# Varying a minibinder against holo-[acyl-carrier-protein] synthase

A tryptophan stands out on this surface of holo-[acyl-carrier-protein] synthase from Bacillota, offering both a broad ring for packing and an NH group for hydrogen bonding. Variants of a 63-residue minibinder were compared at this site, each made from the best design so far. Every structure and binding effect described here was predicted by computation, not measured.

Target sequence: MNIDLVGVGTDIIEIARVQKAAANKQNSRFINRVFTENEISFCTARRNPWPSFAARFSAKEAVFKALGTGLTNWQEVEILNGGDKPPVVVLSGTAEQIARSLGIGKILVSVSHDKERAVAFAVAVGKEI

Starting binder: DPEFSLEIYYSMIEVFFDLGLNDRAEKLLKKLKSIEKNSKSKKVRKDAKKAIKFYYKQKKKRQ

In silico complex, binder last:
Amino acid sequence: MNIDLVGVGTDIIEIARVQKAAANKQNSRFINRVFTENEISFCTARRNPWPSFAARFSAKEAVFKALGTGLTNWQEVEILNGGDKPPVVVLSGTAEQIARSLGIGKILVSVSHDKERAVAFAVAVGKEI
Amino acid sequence: DPEFSLEIYYSMIEVFFDLGLNDRAEKLLKKLKSIEKNSKSKKVRKDAKKAIKFYYKQKKKRQ
């Protein structure tokens, strides 16, 4: 098996930070700035949406680190529910172009949380030549 | 830097301050100061200066 690992990234965040940022009326645009419509729809359908939001924020940060860039549009990295499988990463726009230029075939992500924090780990996997 | 974007920096600054991630915001400031000093593009240096001003505006807003 030939696996070319192009990059890795990890991130951790306190769930309360995400909840507080979303509730602050001076920051009313936070959720819509960071999360896609699909991500918002999924997270808000849950009884407690904040662990799901925090996991997606940390996943986006981990993906940026795995791409080797700290600069990407938040909306261009979409974290979709995988059901019984790990979340699915969908890249668009500039983030997708960066991944292609680096020879990345796909990005794998895993997320977890406890009652206080969410953590994400991302692996950028190269294309086979 | 093929991926400099003033709007992305504005967004990152706002998000990090909204989350109280002051260390991440400060790391971003240090990167912007390096770009302002070292970028070969006059437009990029000018935009980095705008992002630096925006950083301090956002920091002051939360005092």

The tryptophan, target W74, belonged to a nonpolar surface that included F30, V34, F57 and L71. The binder laid its first helix across it, making contact through I8, Y9, M12, V15, F16 and L19, while binder S11 hydrogen-bonded to W74. Salt bridges joined binder E14 and D18 to target arginines, and binder R24, in the second helix, to target D11 and E61.

## Candidate 1: E14D

E14D left predicted binding about the same. In the first helix, glutamate had formed salt bridges with target R29 and R33. The shorter aspartate kept its bridge and packing with R33 but no longer reached R29. Binder S11 and D18 also lost their hydrogen bond to target W74 and packing against N27, respectively. The R29 bridge appeared dispensable, though with nothing gained, E14 stayed.

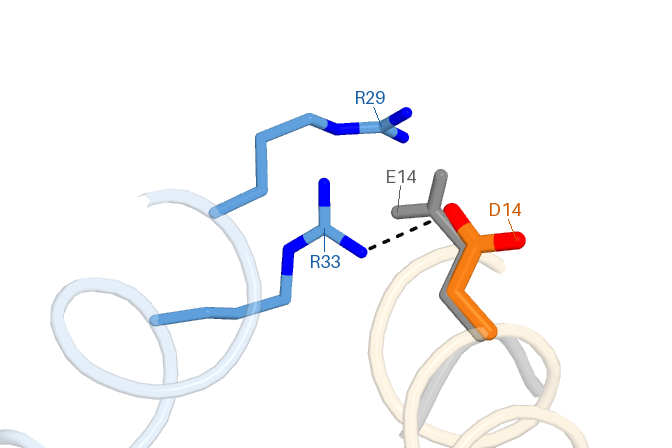
E14D beside target R29 and R33, with the old side chain gray, the new one orange and target residues blue. Each close-up shows one of several predicted models, with close polar atoms joined by dashes; the discussion ignores those that don't recur across predictions.

## Candidate 2: R24N

R24N was predicted to weaken binding greatly. The arginine had reached from the second helix to pair with target D11 and E61 and hydrogen-bond to the I12 backbone, whereas asparagine only grazed E61. The same S11 and D18 contacts disappeared as in candidate 1. Lost charge pairing was a tempting explanation, but a single substitution could not separate arginine's absence from asparagine's presence. R24 was kept.

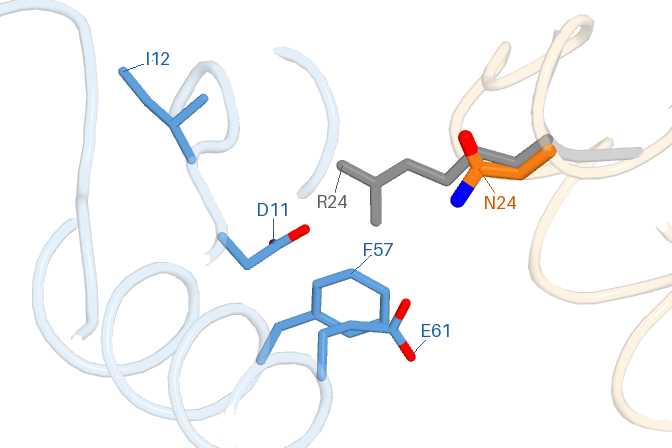
R24N with target D11, I12, F57 and E61.

## Candidate 3: Y9F

With Y9F, predicted binding hardly moved. Either ring rested against L71 in a target loop, suggesting that the tyrosine hydroxyl added little at this first-helix position. Binder S11 lost its hydrogen bond to target W74, again without evident cost. The starting design remained the best so far.

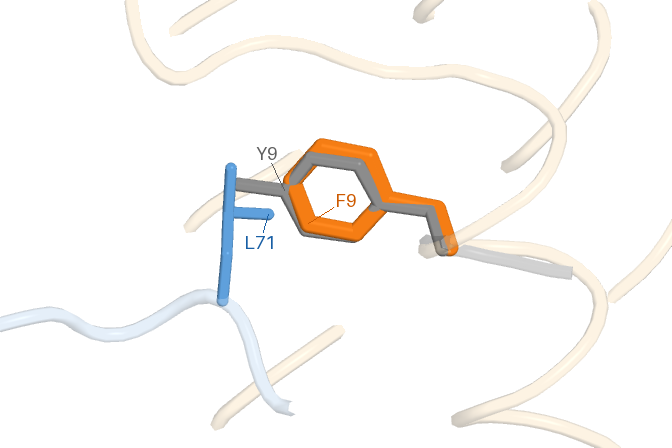
Y9F next to target L71.

## Candidate 4: V15T

V15T was predicted to strengthen binding. From the first helix, valine had packed against target R33, V34, F57 and W74. Threonine packed against F30 and W74 and formed hydrogen bonds to R33 and W74. It is close to valine in shape, with a hydroxyl replacing a methyl, so it probably engaged these polar partners without crowding the site. This became the best design so far.

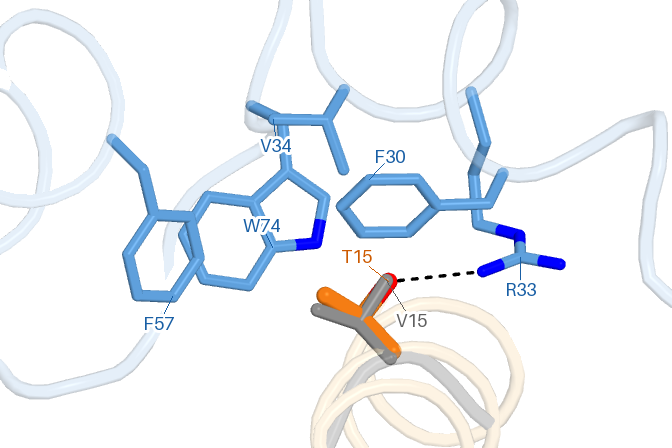
V15T among target F30, R33, V34, F57 and W74.

## Candidate 5: E3Y/F16Y

Together, E3Y/F16Y strengthened predicted binding. In the binder's opening loop, E3 had only brushed target L71, while Y3 lay against I98 and hydrogen-bonded to S101 on a target helix. In the binder's first helix, Y16 preserved phenylalanine's packing with target E61 and W74 and added a hydrogen bond to E61, whose carboxylate is a good partner for a hydroxyl. Either change could have been responsible, and both were carried forward with T15.

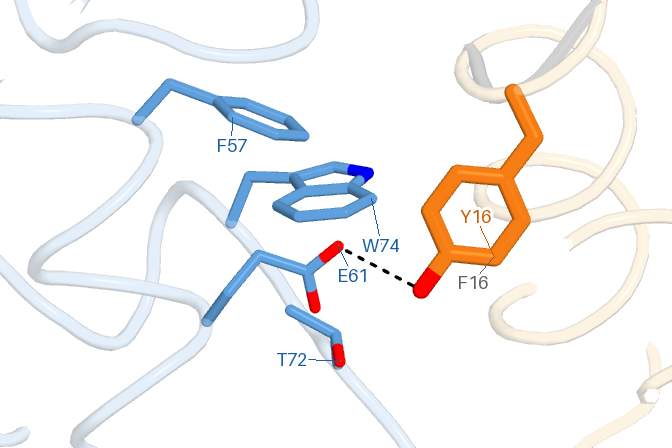
F16Y with target F57, E61, T72 and W74.

## Candidate 6: T15W

A large weakening of binding was predicted for T15W. Threonine had fitted against target F30 and W74 and hydrogen-bonded to R33 and W74. The candidate could not be placed reliably on the target, so its contacts were unknown. Most plausibly, the indole ring was too bulky for a space that had accepted valine and threonine. T15 stayed.

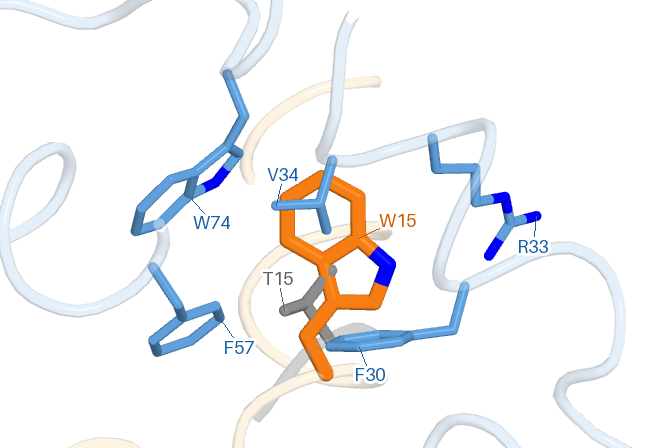
T15W with target F30, R33, V34, F57 and W74.

## Candidate 7: D18N/L19Y

D18N/L19Y was predicted to weaken binding sharply. At the end of the first helix, D18 had packed against target N27 and paired with R33; neutral N18 instead made a backbone hydrogen bond with target N24. Binder L19 had nestled among target I13, R17, V18, F30 and F57, while the larger Y19 lay against A21, N24 and F30.

The binder shifted, gaining contacts that included a salt bridge from its D23 to target R17, and losing others, including the bridge from its E14 to target R33. Tyrosine may have fitted the leucine's pocket poorly, but neither change was tested alone. Both were dropped.

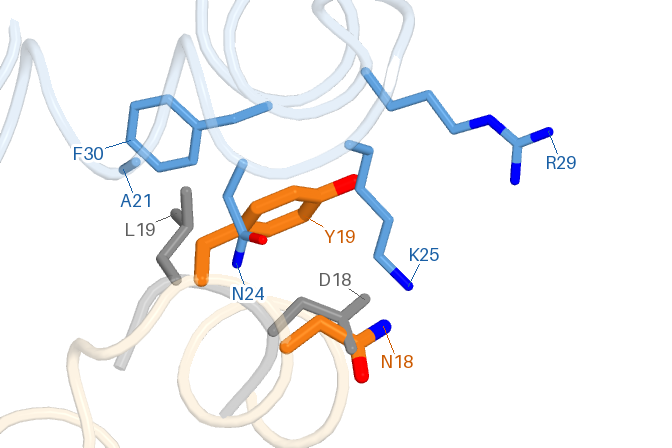
D18N/L19Y near target A21, N24, K25, R29 and F30, with the old binder overlaid on the new pose.

## Candidate 8: Y3Q/K31N

Y3Q/K31N made no appreciable difference to predicted binding. Binder Y3 had touched target I98 and S101, and K31, in the second helix, had hydrogen-bonded to the target T69 backbone. Neither replacement held a lasting contact. These outlying interactions therefore seemed to matter little, which hinted, without proof, that F16Y had supplied more of the gain in candidate 5. Y3 and K31 remained.

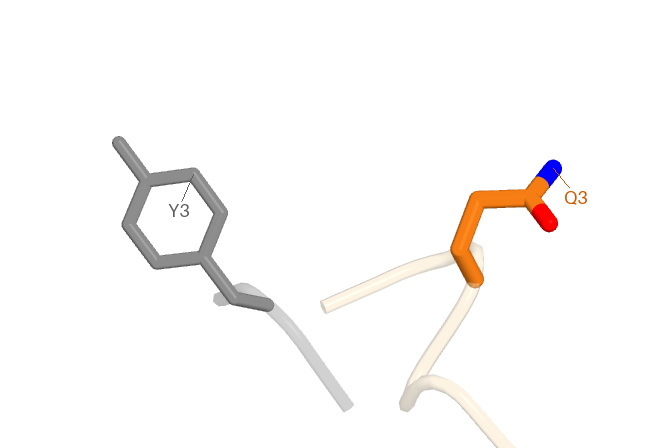
Y3Q, with the old binder overlaid on the new pose and no target residue near enough to draw.

## Candidate 9: S11F/D18L

Predicted binding held steady with S11F/D18L. Binder F11 traded serine's hydrogen bond to target W74 for packing against R33, V34 and W74. Binder L18 gave up the salt bridge to target R33 and lay against A21, N27 and F30. Elsewhere, binder S5 and K31 gained packing with the target loop at L71 and G70, while T15 lost its bond to target R33 and L19 its contact with I13. Gains and losses may have cancelled, and neither change was adopted.

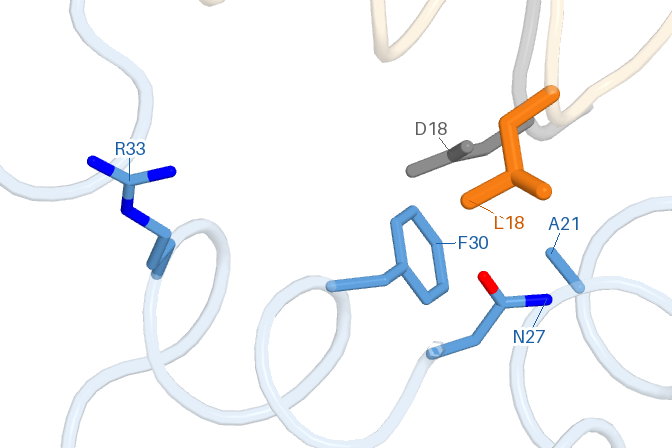
D18L with target A21, N27, F30 and R33.

## Candidate 10: M12W

For M12W, the prediction was stronger binding. Methionine, midway along the first helix, had touched target L71 and T72. Tryptophan spread across F64, L71 and W74 and hydrogen-bonded to the T72 backbone. Its broad ring probably filled this aromatic patch better while supplying a hydrogen-bond donor. Binder L19 also gained contact with target A21, and S11 lost its bond to target W74. W12 joined Y3, T15 and Y16 in the best design so far.

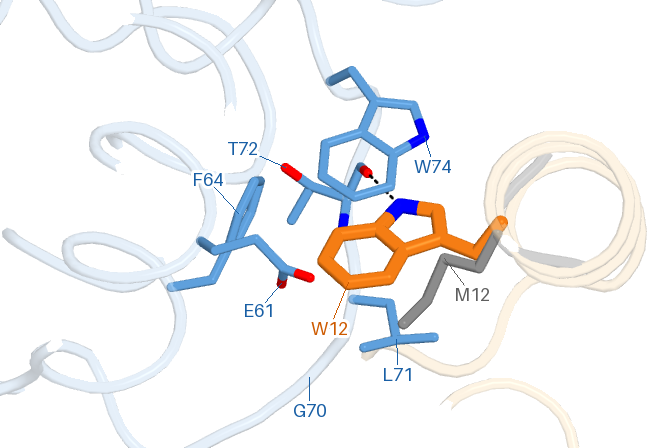
M12W among target E61, F64, G70, L71, T72 and W74.

## Candidate 11: Y9F

Y9F, now in a binder carrying W12, again left predicted binding essentially unchanged. Phenylalanine covered target L71 as tyrosine had, and no other contact changed. The hydroxyl thus looked optional in both backgrounds, and Y9 was retained.

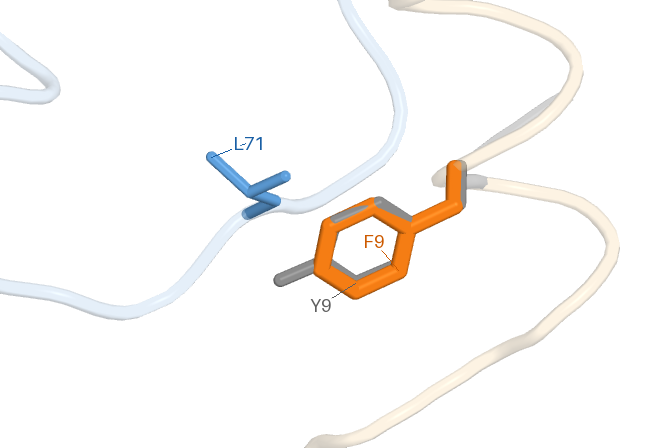
Y9F alongside target L71.

## Candidate 12: W12Q/T15V

W12Q/T15V was predicted to weaken binding. Binder Q12 hydrogen-bonded to target T72 and the G70 backbone but lacked tryptophan's packing with F64, L71 and W74. Binder V15 still sat against target V34, F57 and W74, without threonine's hydrogen bonds. Among other shifts, binder D18 lost its salt bridge to target R33. This pair could not show how the cost was divided, and it was set aside.

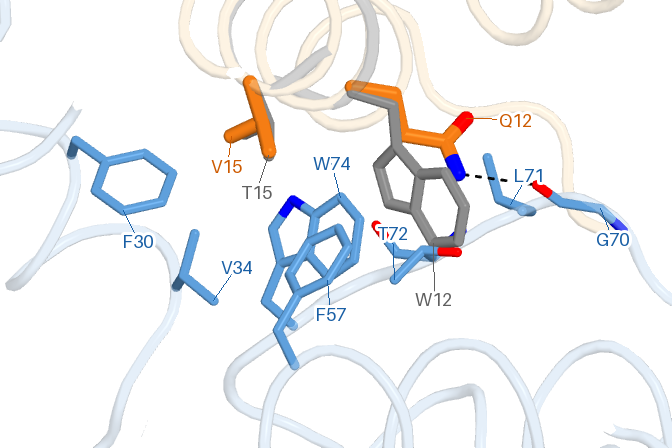
W12Q/T15V with target F30, V34, F57, G70, L71, T72 and W74.

## Candidate 13: Y16R/L19Q

Y16R/L19Q weakened predicted binding severely. Binder Y16 had engaged target E61 and W74, and L19 had filled the largely nonpolar pocket around target I13, V18, F30 and F57. No trustworthy bound arrangement emerged for the candidate, so new contacts could not explain the result. Burying charged or polar groups in place of a ring and a leucine was probably costly, although either change might have dominated. Neither was kept.

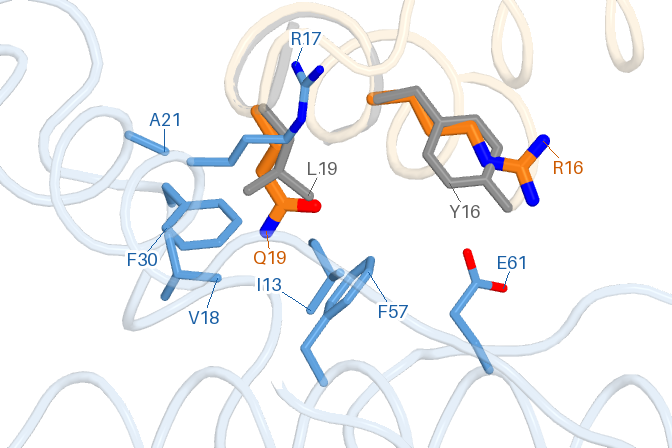
Y16R/L19Q overlaid on the earlier design's pose, with target I13, R17, V18, A21, F30, F57 and E61.

## Candidate 14: D18Q/R62T

D18Q/R62T was predicted to bind about as well as the best design so far. Binder D18 had touched target F30 and paired with R33, whereas glutamine hydrogen-bonded to N27 and R33, perhaps compensating for the missing charge. Position 62, in the binder's third helix, had no persistent target contact as either residue. The pair was not carried forward.

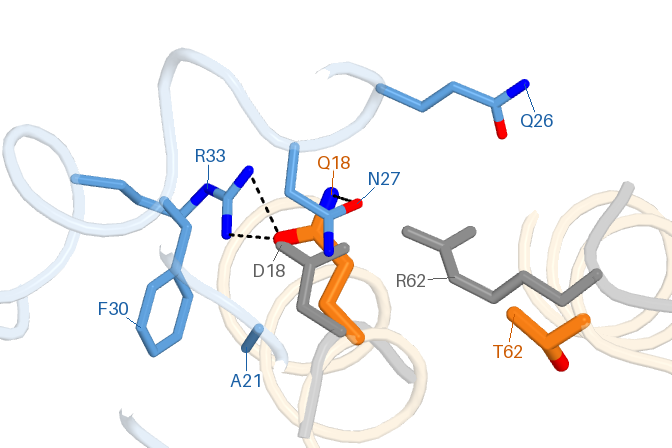
D18Q/R62T, with target A21, Q26, N27, F30 and R33 drawn.

## Candidate 15: W12L

Weaker binding was predicted for W12L. Leucine still packed against target L71 and W74, but it neither reached F64 nor bonded to the T72 backbone. Binder T15 and L19 also lost contact with target F57 and A21, respectively, although S11 and L21 each gained an interaction. Nonpolar character alone apparently could not replace the indole's size and donor group, so W12 stayed.

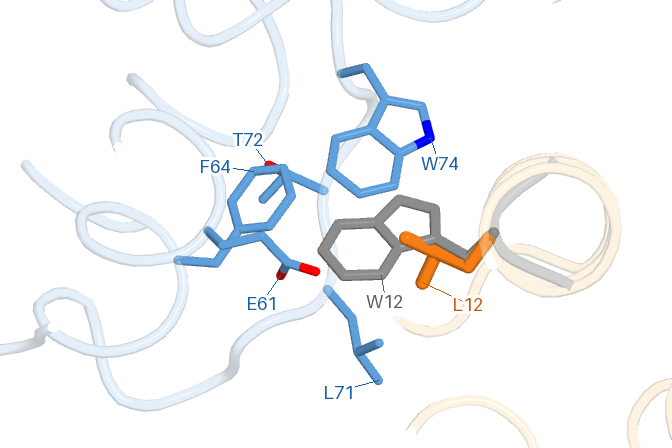
W12L with target E61, F64, L71, T72 and W74.

## Candidate 16: R24L

R24L had little effect on predicted binding. Leucine lost the salt bridges to target D11 and E61 and the bond to the I12 backbone, making only glancing contact with E61. Asparagine had lost the same interactions in candidate 2 at great cost, so the contacts did not explain the difference. Leucine's greater preference for helices may have helped, or the changes adopted since may have made this position less important. R24 remained.

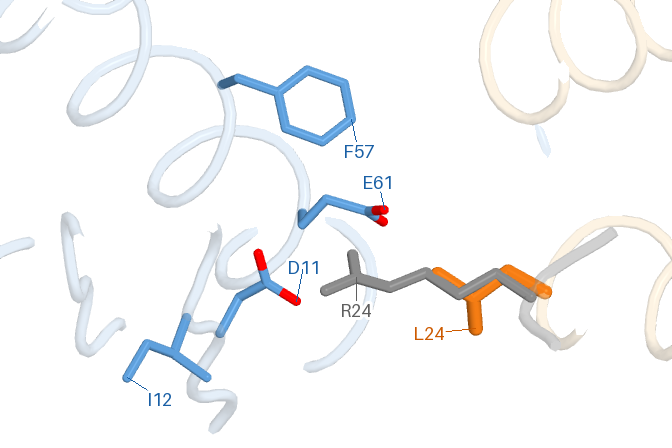
R24L with target D11, I12, F57 and E61.

## Candidate 17: G20H

G20H was predicted neither to strengthen nor to weaken binding noticeably. In the loop after the binder's first helix, both glycine and histidine hydrogen-bonded through the backbone to target R17. Such a contact needs no particular side chain, which probably accounted for the tolerance. G20 was kept.

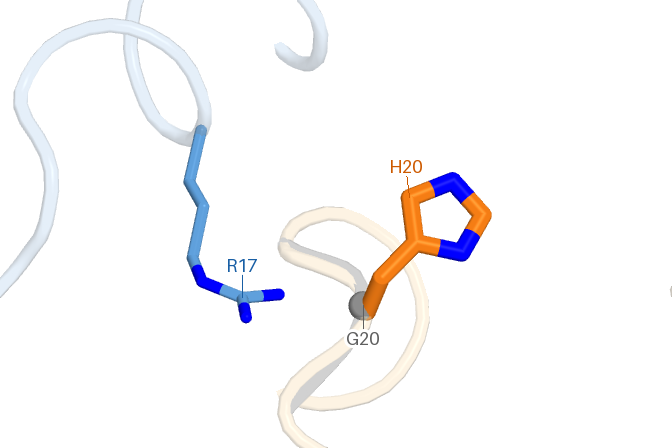
G20H beside target R17.

## Candidate 18: W12Q

W12Q alone was predicted to weaken binding. As in candidate 12, glutamine bonded to target T72 and the G70 backbone but gave up packing with F64, L71 and W74. Binder Y9 also left target L71, and T15 lost its packing with target F57 and its bond to W74, while binder L21 and S11 picked up those partners. Polar contacts seemed a poor substitute for the ring even with T15 present, and the change was dropped.

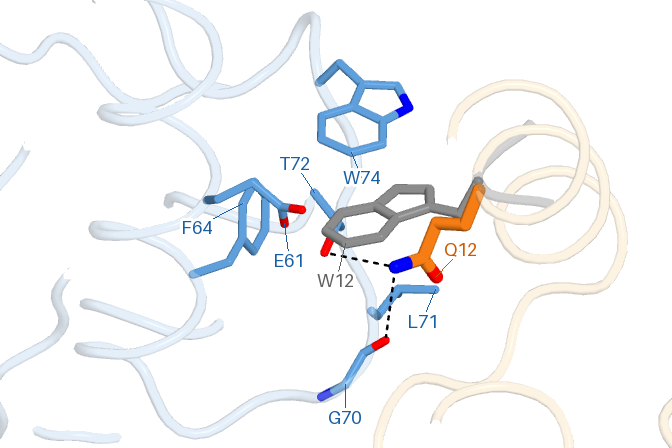
W12Q among target E61, F64, G70, L71, T72 and W74.

## The final design and the target's preferences

The best design overall was candidate 10, which carried E3Y/M12W/V15T/F16Y. Its interface was modelled with confidence, and it was predicted to bind far more strongly than the start.

Final binder: DPYFSLEIYYSWIETYFDLGLNDRAEKLLKKLKSIEKNSKSKKVRKDAKKAIKFYYKQKKKRQ

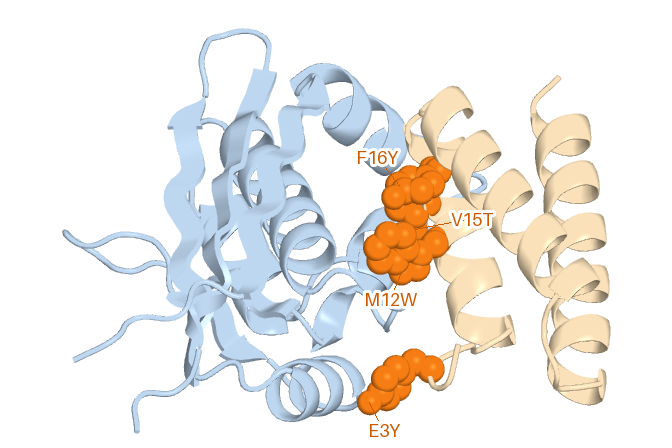
The whole final complex, with the target pale blue, the binder pale orange and side chains that differ from the start as orange spheres.

The predictions favored an interface carried by binder positions 12, 15, 16 and 19 of the first helix. Position 12 did best with tryptophan, which covered target F64, L71 and W74 and bonded to the T72 backbone. Position 15 favored a small residue able to hydrogen-bond, with threonine engaging target R33 and W74. Tyrosine at 16, bonded to target E61, and leucine at 19, in the pocket by target F30 and F57, also looked preferable, though that evidence came from paired changes.

Binder positions 3, 9, 11, 14, 18, 20, 31 and 62 each accepted a replacement, some as part of a pair, and several salt bridges could be lost at little predicted cost. The choices to avoid were leucine or glutamine at 12, a bulky ring at 15, asparagine at 24, and the combinations D18N/L19Y and Y16R/L19Q. Above all, the predictions favored side chains sized to the nonpolar surface around target W74, with hydrogen bonds that added to close packing without replacing it.